The binder, a nanobody, covered a patch of a bacterial SnoaL-like polyketide cyclase made up of a helical face, a neighbouring strand and nearby loops. Glycine and leucine formed the nonpolar centre of this surface, with charged and polar side chains around it.

Target sequence: MDRTEKRSAREVLDDHLKESQTGSVEADLARNYAEDVVVLMRGEAHHGHEGVRGLARLLRQELPDASFEYGSCVVASEFGFLEWSGRGGQAYVKDGADSYVIREGKIVAQTIHYTVQRSSAS

Starting binder sequence: QLQLVESGGGLVQPGGSLRLSCEASGSTSSILDMAWYRQAPGKQRELVAWIFNGGTEYYADSVKGRFTISRDNAKNTVYLQMNSLRPEDTAIYYCAAFTDEKGYNYQHWGKGTPVTVSS

Predicted complex (target, then binder):
Amino acid sequence: MDRTEKRSAREVLDDHLKESQTGSVEADLARNYAEDVVVLMRGEAHHGHEGVRGLARLLRQELPDASFEYGSCVVASEFGFLEWSGRGGQAYVKDGADSYVIREGKIVAQTIHYTVQRSSAS
Amino acid sequence: QLQLVESGGGLVQPGGSLRLSCEASGSTSSILDMAWYRQAPGKQRELVAWIFNGGTEYYADSVKGRFTISRDNAKNTVYLQMNSLRPEDTAIYYCAAFTDEKGYNYQHWGKGTPVTVSS
């Protein structure tokens, strides 16, 4: 019997977080995101892989050459929740929070919240 | 080569309106997102509004409800309609265009157009 390619919600989320740190948006999209994914952020809906690409471009502008630290990462049933922080350039995020709905080995929905702040000059 | 030229800045009284335009020329088919940034004296440049490749809009909290970004792909132009202007909106406004080629982000900036909101 061929193995199915349907990973658990934990496996999908873990791979997504690995790809988010090591940098291939296209590999992450191909493996982890449904083609019809919906991502909700800052009061707007972003659709499909192109929606995710756009959000990735925005984040790169807000946190140039970012490094991310993942805090709590909880999976229950098809749901994931991540708390994170990040720093890039003179900007940082302390309050990052994402939620996920993961079905059939793919992220089908995600919510994102974070606030960009500036470091004190040193 | 991609070039961005802003226009429409000027002096306006509080409560007034301005419409900024940014025309892109050159390699315009590679543009994905466009945005307006501003830089006030003594402050760092900040994002004002962003229009994603799919047409979704994002606004900084300080301008939401007062400013509207839009784009006309046939003219390769992005606009910023600024209503209910306040003195704290005084800044140089910069147009930006973003491309993504082979995993690298490329950023293109206009020279800026000054906006002064003062009595």

Residues were numbered sequentially along each chain, without an antibody scheme. All structures and binding outcomes described here were predicted, and none was measured. Each variant was made from, and compared with, the best design so far, termed the incumbent. Every substitution was in the binder.

## Variant 1: D100W

D100, in CDR3, had no steady target contact. Replacing it with tryptophan was predicted to disfavor binding. No reliable pose emerged, so contacts could not explain the loss.

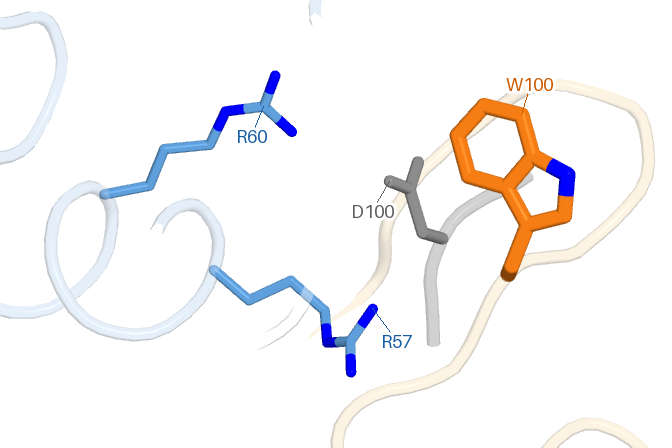
D100W laid onto the incumbent's pose near target R57 and R60, with the old side chain gray, the new one orange and target residues blue. Throughout, dashed lines are the polar contacts of just the one model drawn; some don't hold up in repeat predictions, and the text doesn't count them.

## Variant 2: E57T

E57, in CDR2, only grazed target E44. The threonine variant was predicted to associate more readily than the starting design and became the incumbent. T57 also grazed E44, while binder Y58 lost its hydrogen bond to target R42. Removing a negative charge beside a glutamate, without adding bulk, may have eased repulsion.

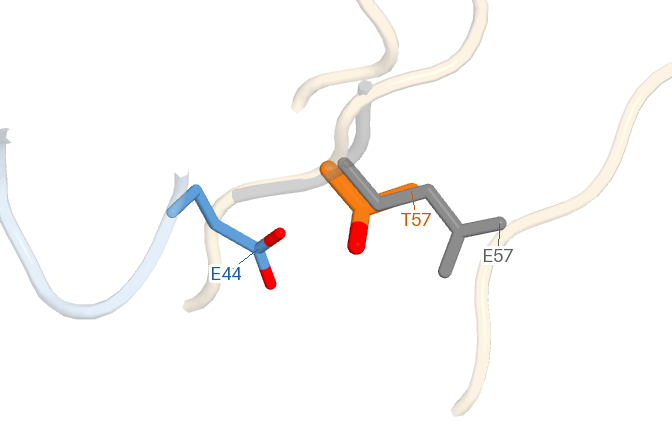
E57T beside target E44.

## Variant 3: N105S

N105, in CDR3, lightly touched target R60. Serine here was computed to be beneficial for binding and was carried forward. S105 hydrogen-bonded to R60, and binder D100 gained a salt bridge with target R57. The loop may have settled better without asparagine, although the gain need not have come from either new bond.

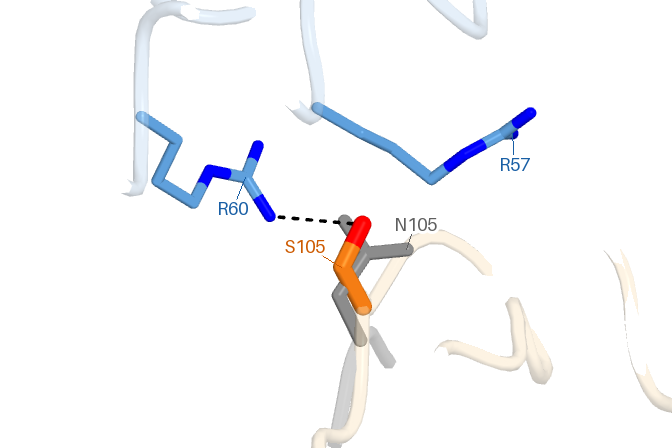
N105S with target R57 and R60.

## Variant 4: F98L

F98, in CDR3, rested against target Q61. Leucine in its place sharply reduced predicted binding. The variant could not be placed with confidence, suggesting that the flat ring gave support that a smaller, branched side chain could not.

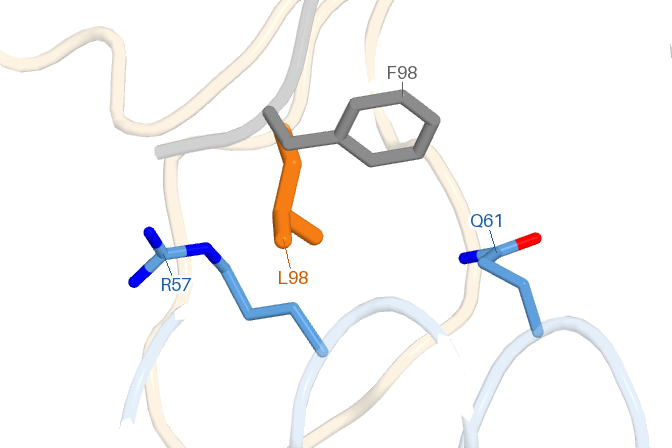
F98L laid onto the incumbent's pose, with target R57 and Q61.

## Variant 5: Q107F

Q107, in CDR3, hydrogen-bonded to target Q61. Modelling suggested that, upon Q107F, the binder lost much of its affinity. F107 lay against Q61, while binder F98 exchanged that contact for one with target R57. Binder D100 lost its salt bridge, and binder N53 its packing against target E50. The added ring probably competed with F98 for space.

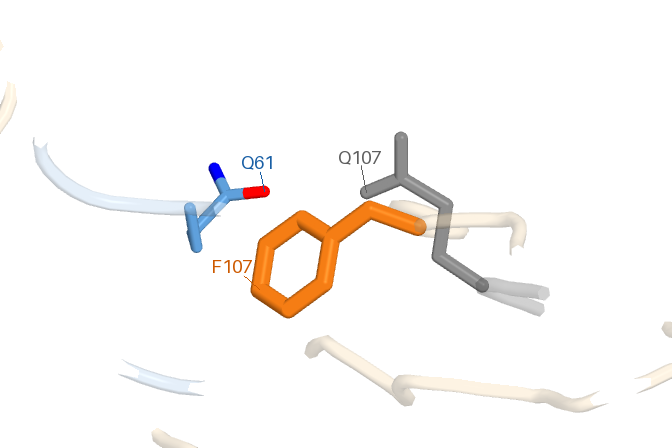
Q107F beside target Q61.

## Variant 6: F52H and T56L

In CDR2, F52 covered target H46, G54, L55 and L58, while T56 lay against target E44 and H46. Together, F52H and T56L were predicted to strongly disfavor binding. No dependable pose was found. A more polar ring over the nonpolar centre, or added bulk against the strand, could have been responsible.

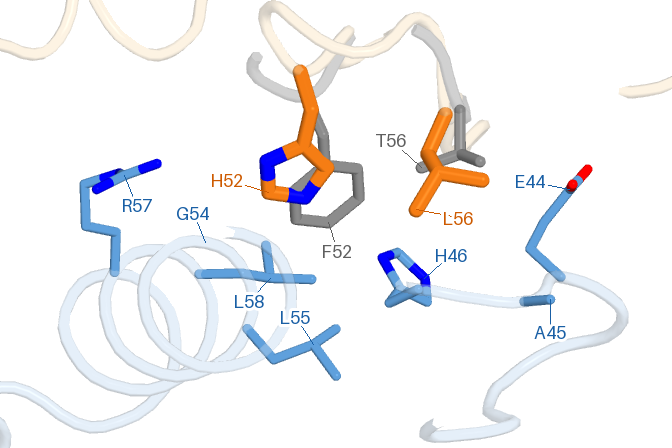
F52H and T56L laid onto the incumbent's pose, with target residues including E44, H46, G54, L55 and L58.

## Variant 7: T57Y

Binder T57 made only glancing contact with target E44. The tyrosine variant was expected to associate far less readily than the incumbent. Y57 packed against E44 while binder T56 lost that contact, so the large ring may have displaced a better-fitting neighbour.

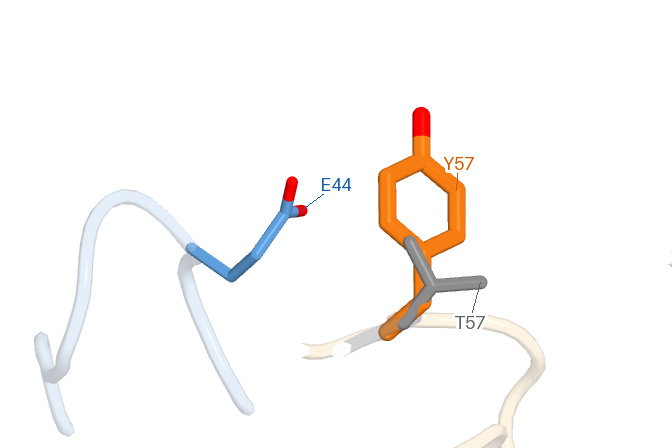
T57Y beside target E44.

## Variant 8: W50Q

W50, in CDR2, spanned target R57, L58 and Q61. For predicted binding, glutamine here was highly detrimental. The complex could not be modelled confidently. Glutamine presumably could not replace the broad indole surface laid across the helix.

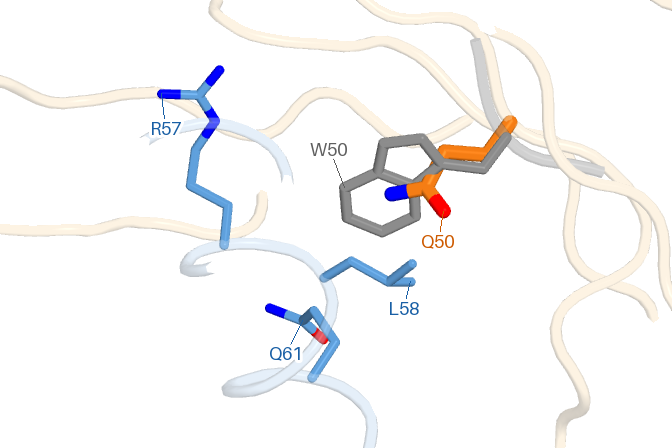
W50Q laid onto the incumbent's pose, with target R57, L58 and Q61.

## Variant 9: Y58I and Q107D

Y58, in CDR2, leaned on target R42, and binder Q107 hydrogen-bonded to target Q61. Y58I and Q107D together boosted predicted binding, and both entered the incumbent. I58 kept the R42 contact and also reached target L58, whereas D107 only brushed Q61. Added nonpolar packing or a negative charge near the target's arginines may have helped, but neither substitution was tested alone.

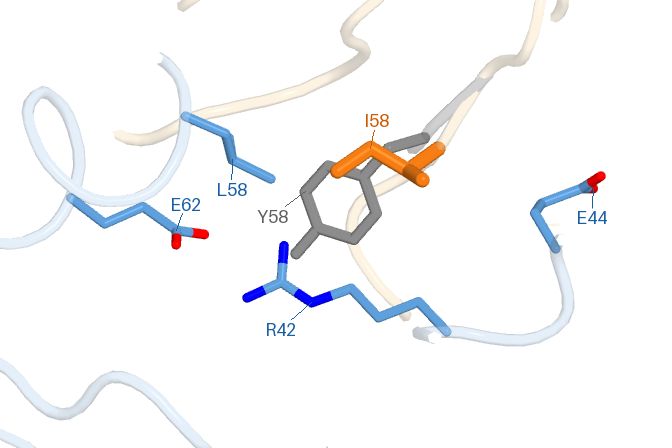
Y58I with target R42, E44, L58 and E62.

## Variant 10: S105I

Binder S105 hydrogen-bonded to target R60. Modelling suggested that, upon S105I, the binder roughly retained its affinity, and the incumbent was kept. I105 packed against target R57, while the serine's hydrogen bond and binder D100's salt bridge disappeared. Either the packing compensated or those bonds contributed little.

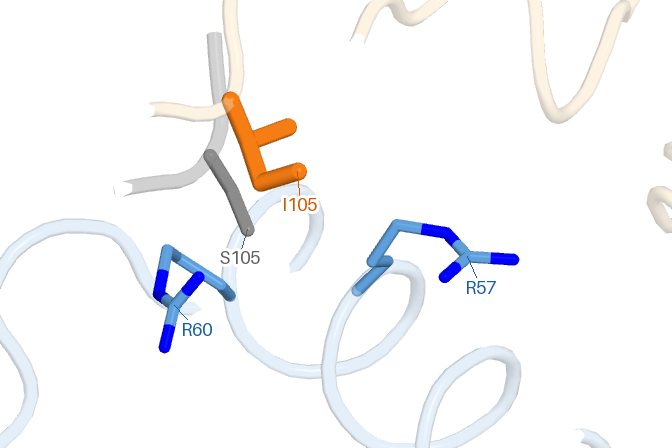
S105I with target R57 and R60.

## Variant 11: D107Y

Binder D107 scarcely reached target Q61. Tyrosine at this position was predicted to disfavor binding heavily. Y107 packed against Q61, but binder N53 lost its hydrogen bond to target E50, and binder D100 its salt bridge. As with phenylalanine, a large ring seemed to unsettle contacts elsewhere.

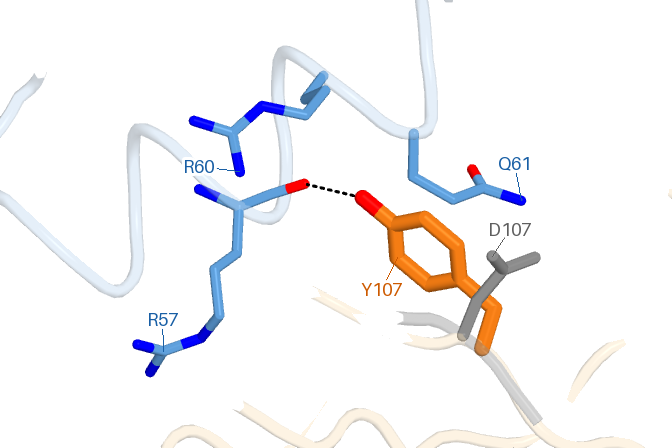
D107Y with target R57, R60 and Q61.

## Variant 12: N53K and D107H

N53, in CDR2, packed against and hydrogen-bonded to target E50, while binder D107 grazed target Q61. The variant carrying N53K and D107H was predicted to associate less readily than the incumbent. K53 touched E50 without a hydrogen bond or salt bridge, H107 grazed Q61, and binder D100 lost its salt bridge. The missing hydrogen bond or another ring at position 107 could have accounted for the decline.

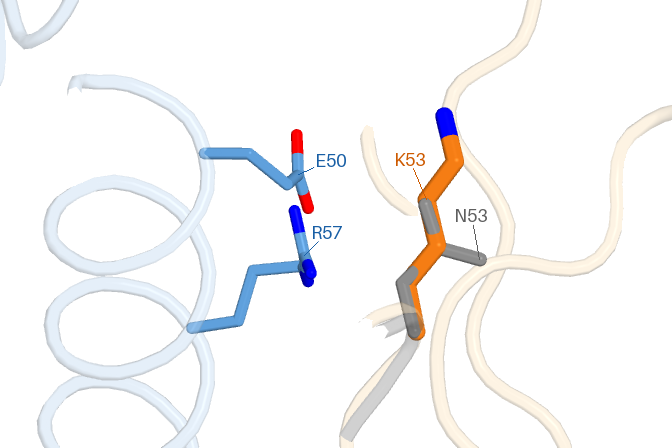
N53K with target E50 and R57.

## Variant 13: D33E

D33, in CDR1, formed a salt bridge with target R57 while lying near the like charge of target E50. Glutamate greatly reduced computed binding, and no trustworthy pose remained. Since the charge was unchanged, the extra methylene probably fitted poorly or misplaced the carboxylate.

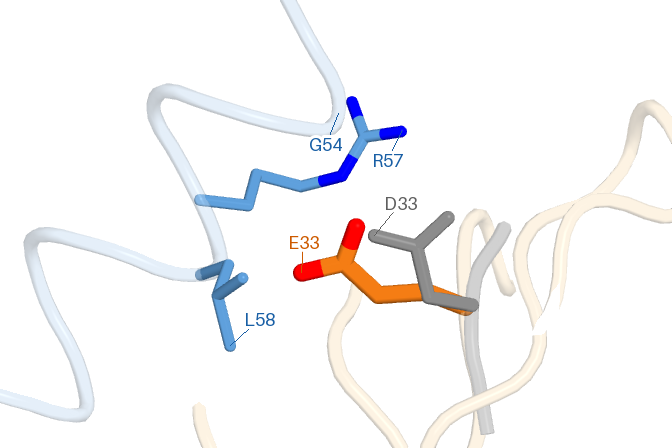
D33E laid onto the incumbent's pose, with target G54, R57 and L58.

## Variant 14: F52E

Binder F52 sat on target H46, G54, L55 and L58. Upon F52E, the modelled binder lost a great deal of affinity. It adopted a different pose, in which E52 formed a salt bridge with target R31. The cost of burying a carboxylate on the nonpolar centre likely drove it from its original placement.

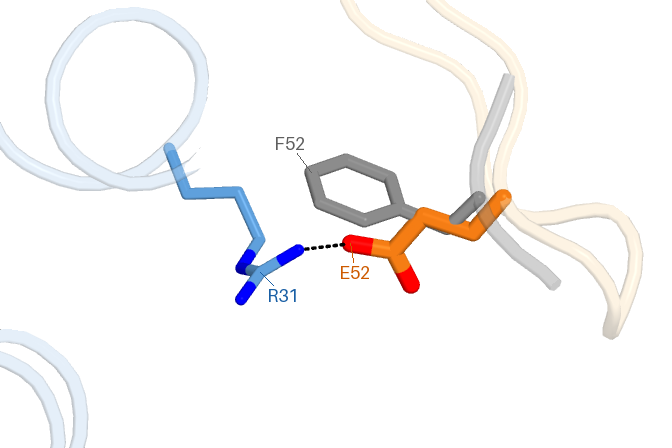
F52E with target R31, the earlier binder laid onto the variant's pose.

## Variant 15: L32E

L32, in CDR1, lay along target R57. Glutamate there was predicted to disfavor binding. E32 still packed against R57 but brought its charge close to target E50. Binder N53 lost its hydrogen bond to E50, and binder I58 its contact with target L58, plausibly as repulsion shifted the interface.

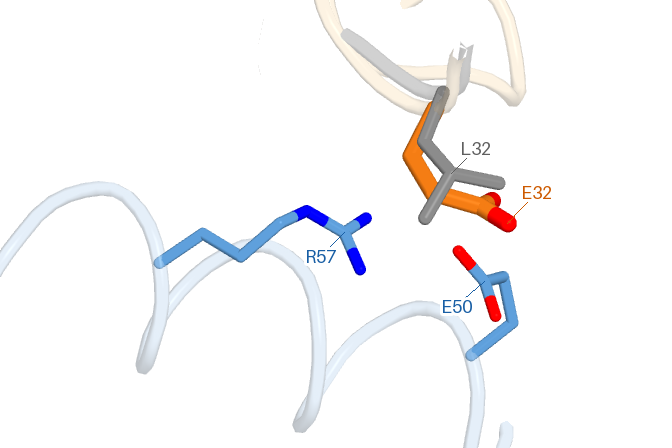
L32E with target E50 and R57.

## Variant 16: T56Y

Binder T56 fitted against target E44 and H46 on the strand. The tyrosine variant was computed to associate much less readily than the incumbent. Its pose was uncertain, but the site may have lacked room for a large side chain.

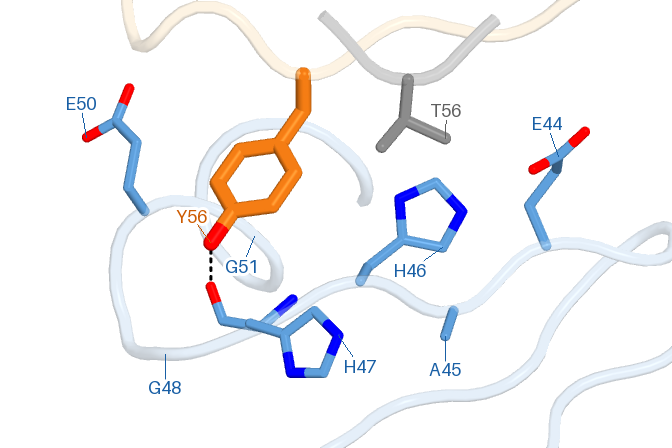
T56Y laid onto the incumbent's pose, with target E44 through G48, E50 and G51.

## Variant 17: D100K

In the incumbent, D100 formed a salt bridge with target R57. Lysine was predicted to be detrimental to binding. K100 only skimmed target E26, and binder framework residue Q44 lost its hydrogen bond to target Q90. Because S105I had shed the same salt bridge without evident cost, greater size, shared with the earlier tryptophan, may have mattered alongside charge.

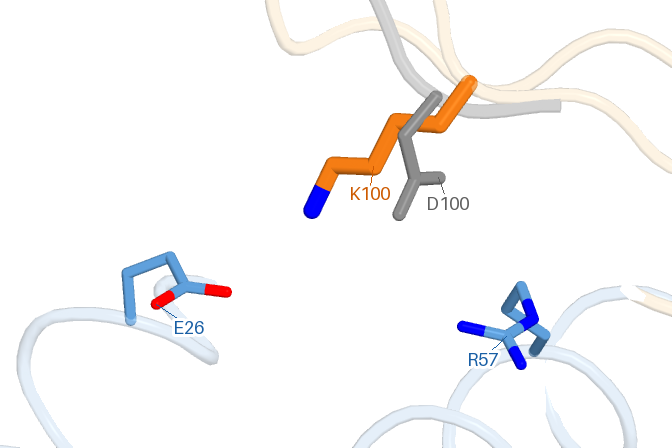
D100K with target E26 and R57.

## Variant 18: L32D

Binder L32 offered a nonpolar surface to target R57. Aspartate in its place severely reduced predicted binding. D32 kept the packing and added a salt bridge with R57, but sat near target E50. Binder T56 lost contact with target H46, and binder I58 with target L58. As with glutamate, repulsion and lost packing appeared to outweigh attraction to the arginine.

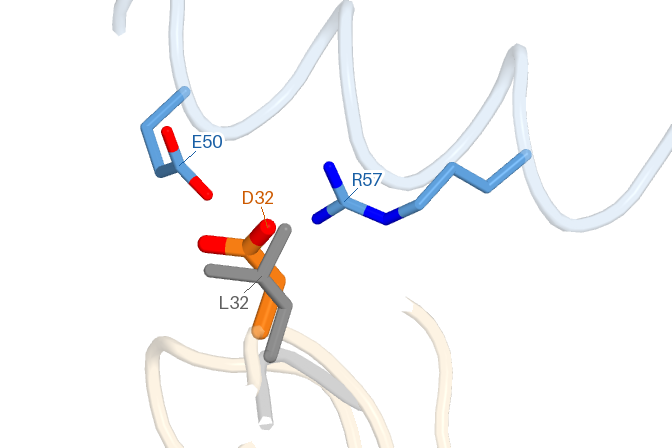
L32D with target E50 and R57.

## The resulting design

The best design overall was variant 9, which carried E57T, Y58I, N105S and Q107D. It was predicted to bind far better than the starting design, and its interface was modelled with confidence.

Final binder sequence: QLQLVESGGGLVQPGGSLRLSCEASGSTSSILDMAWYRQAPGKQRELVAWIFNGGTTIYADSVKGRFTISRDNAKNTVYLQMNSLRPEDTAIYYCAAFTDEKGYSYDHWGKGTPVTVSS

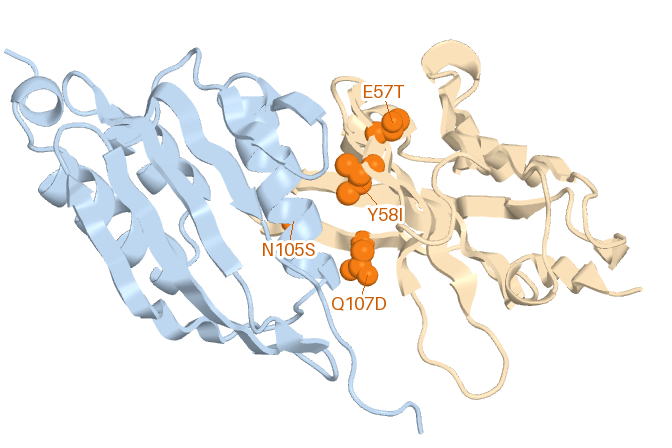
The whole final complex, with the target pale blue, the binder pale orange and the side chains changed from the start as orange spheres.

The predictions favored an aromatic core in the binder, with F52 on the target's nonpolar centre, W50 across its helix and F98 against its Q61. Around that core, they favored nonpolar L32 and the short acids D33 and D100 at target R57, and a compact T56 on the strand. Binder N53 supplied a hydrogen bond to target E50, and binder Q44 to target Q90 and R118, though neither was tested alone. At the binder's periphery, the preferred residues were a small neutral threonine at 57, serine or isoleucine at 105, and I58 paired with D107.

The predictions argued against smaller or more polar replacements in the aromatic core, a longer acid at binder position 33, and bulky side chains at 56, 57, 100 or 107. They also disfavored an acid at binder position 32, where a charge placed to meet target R57 came close to target E50 as well.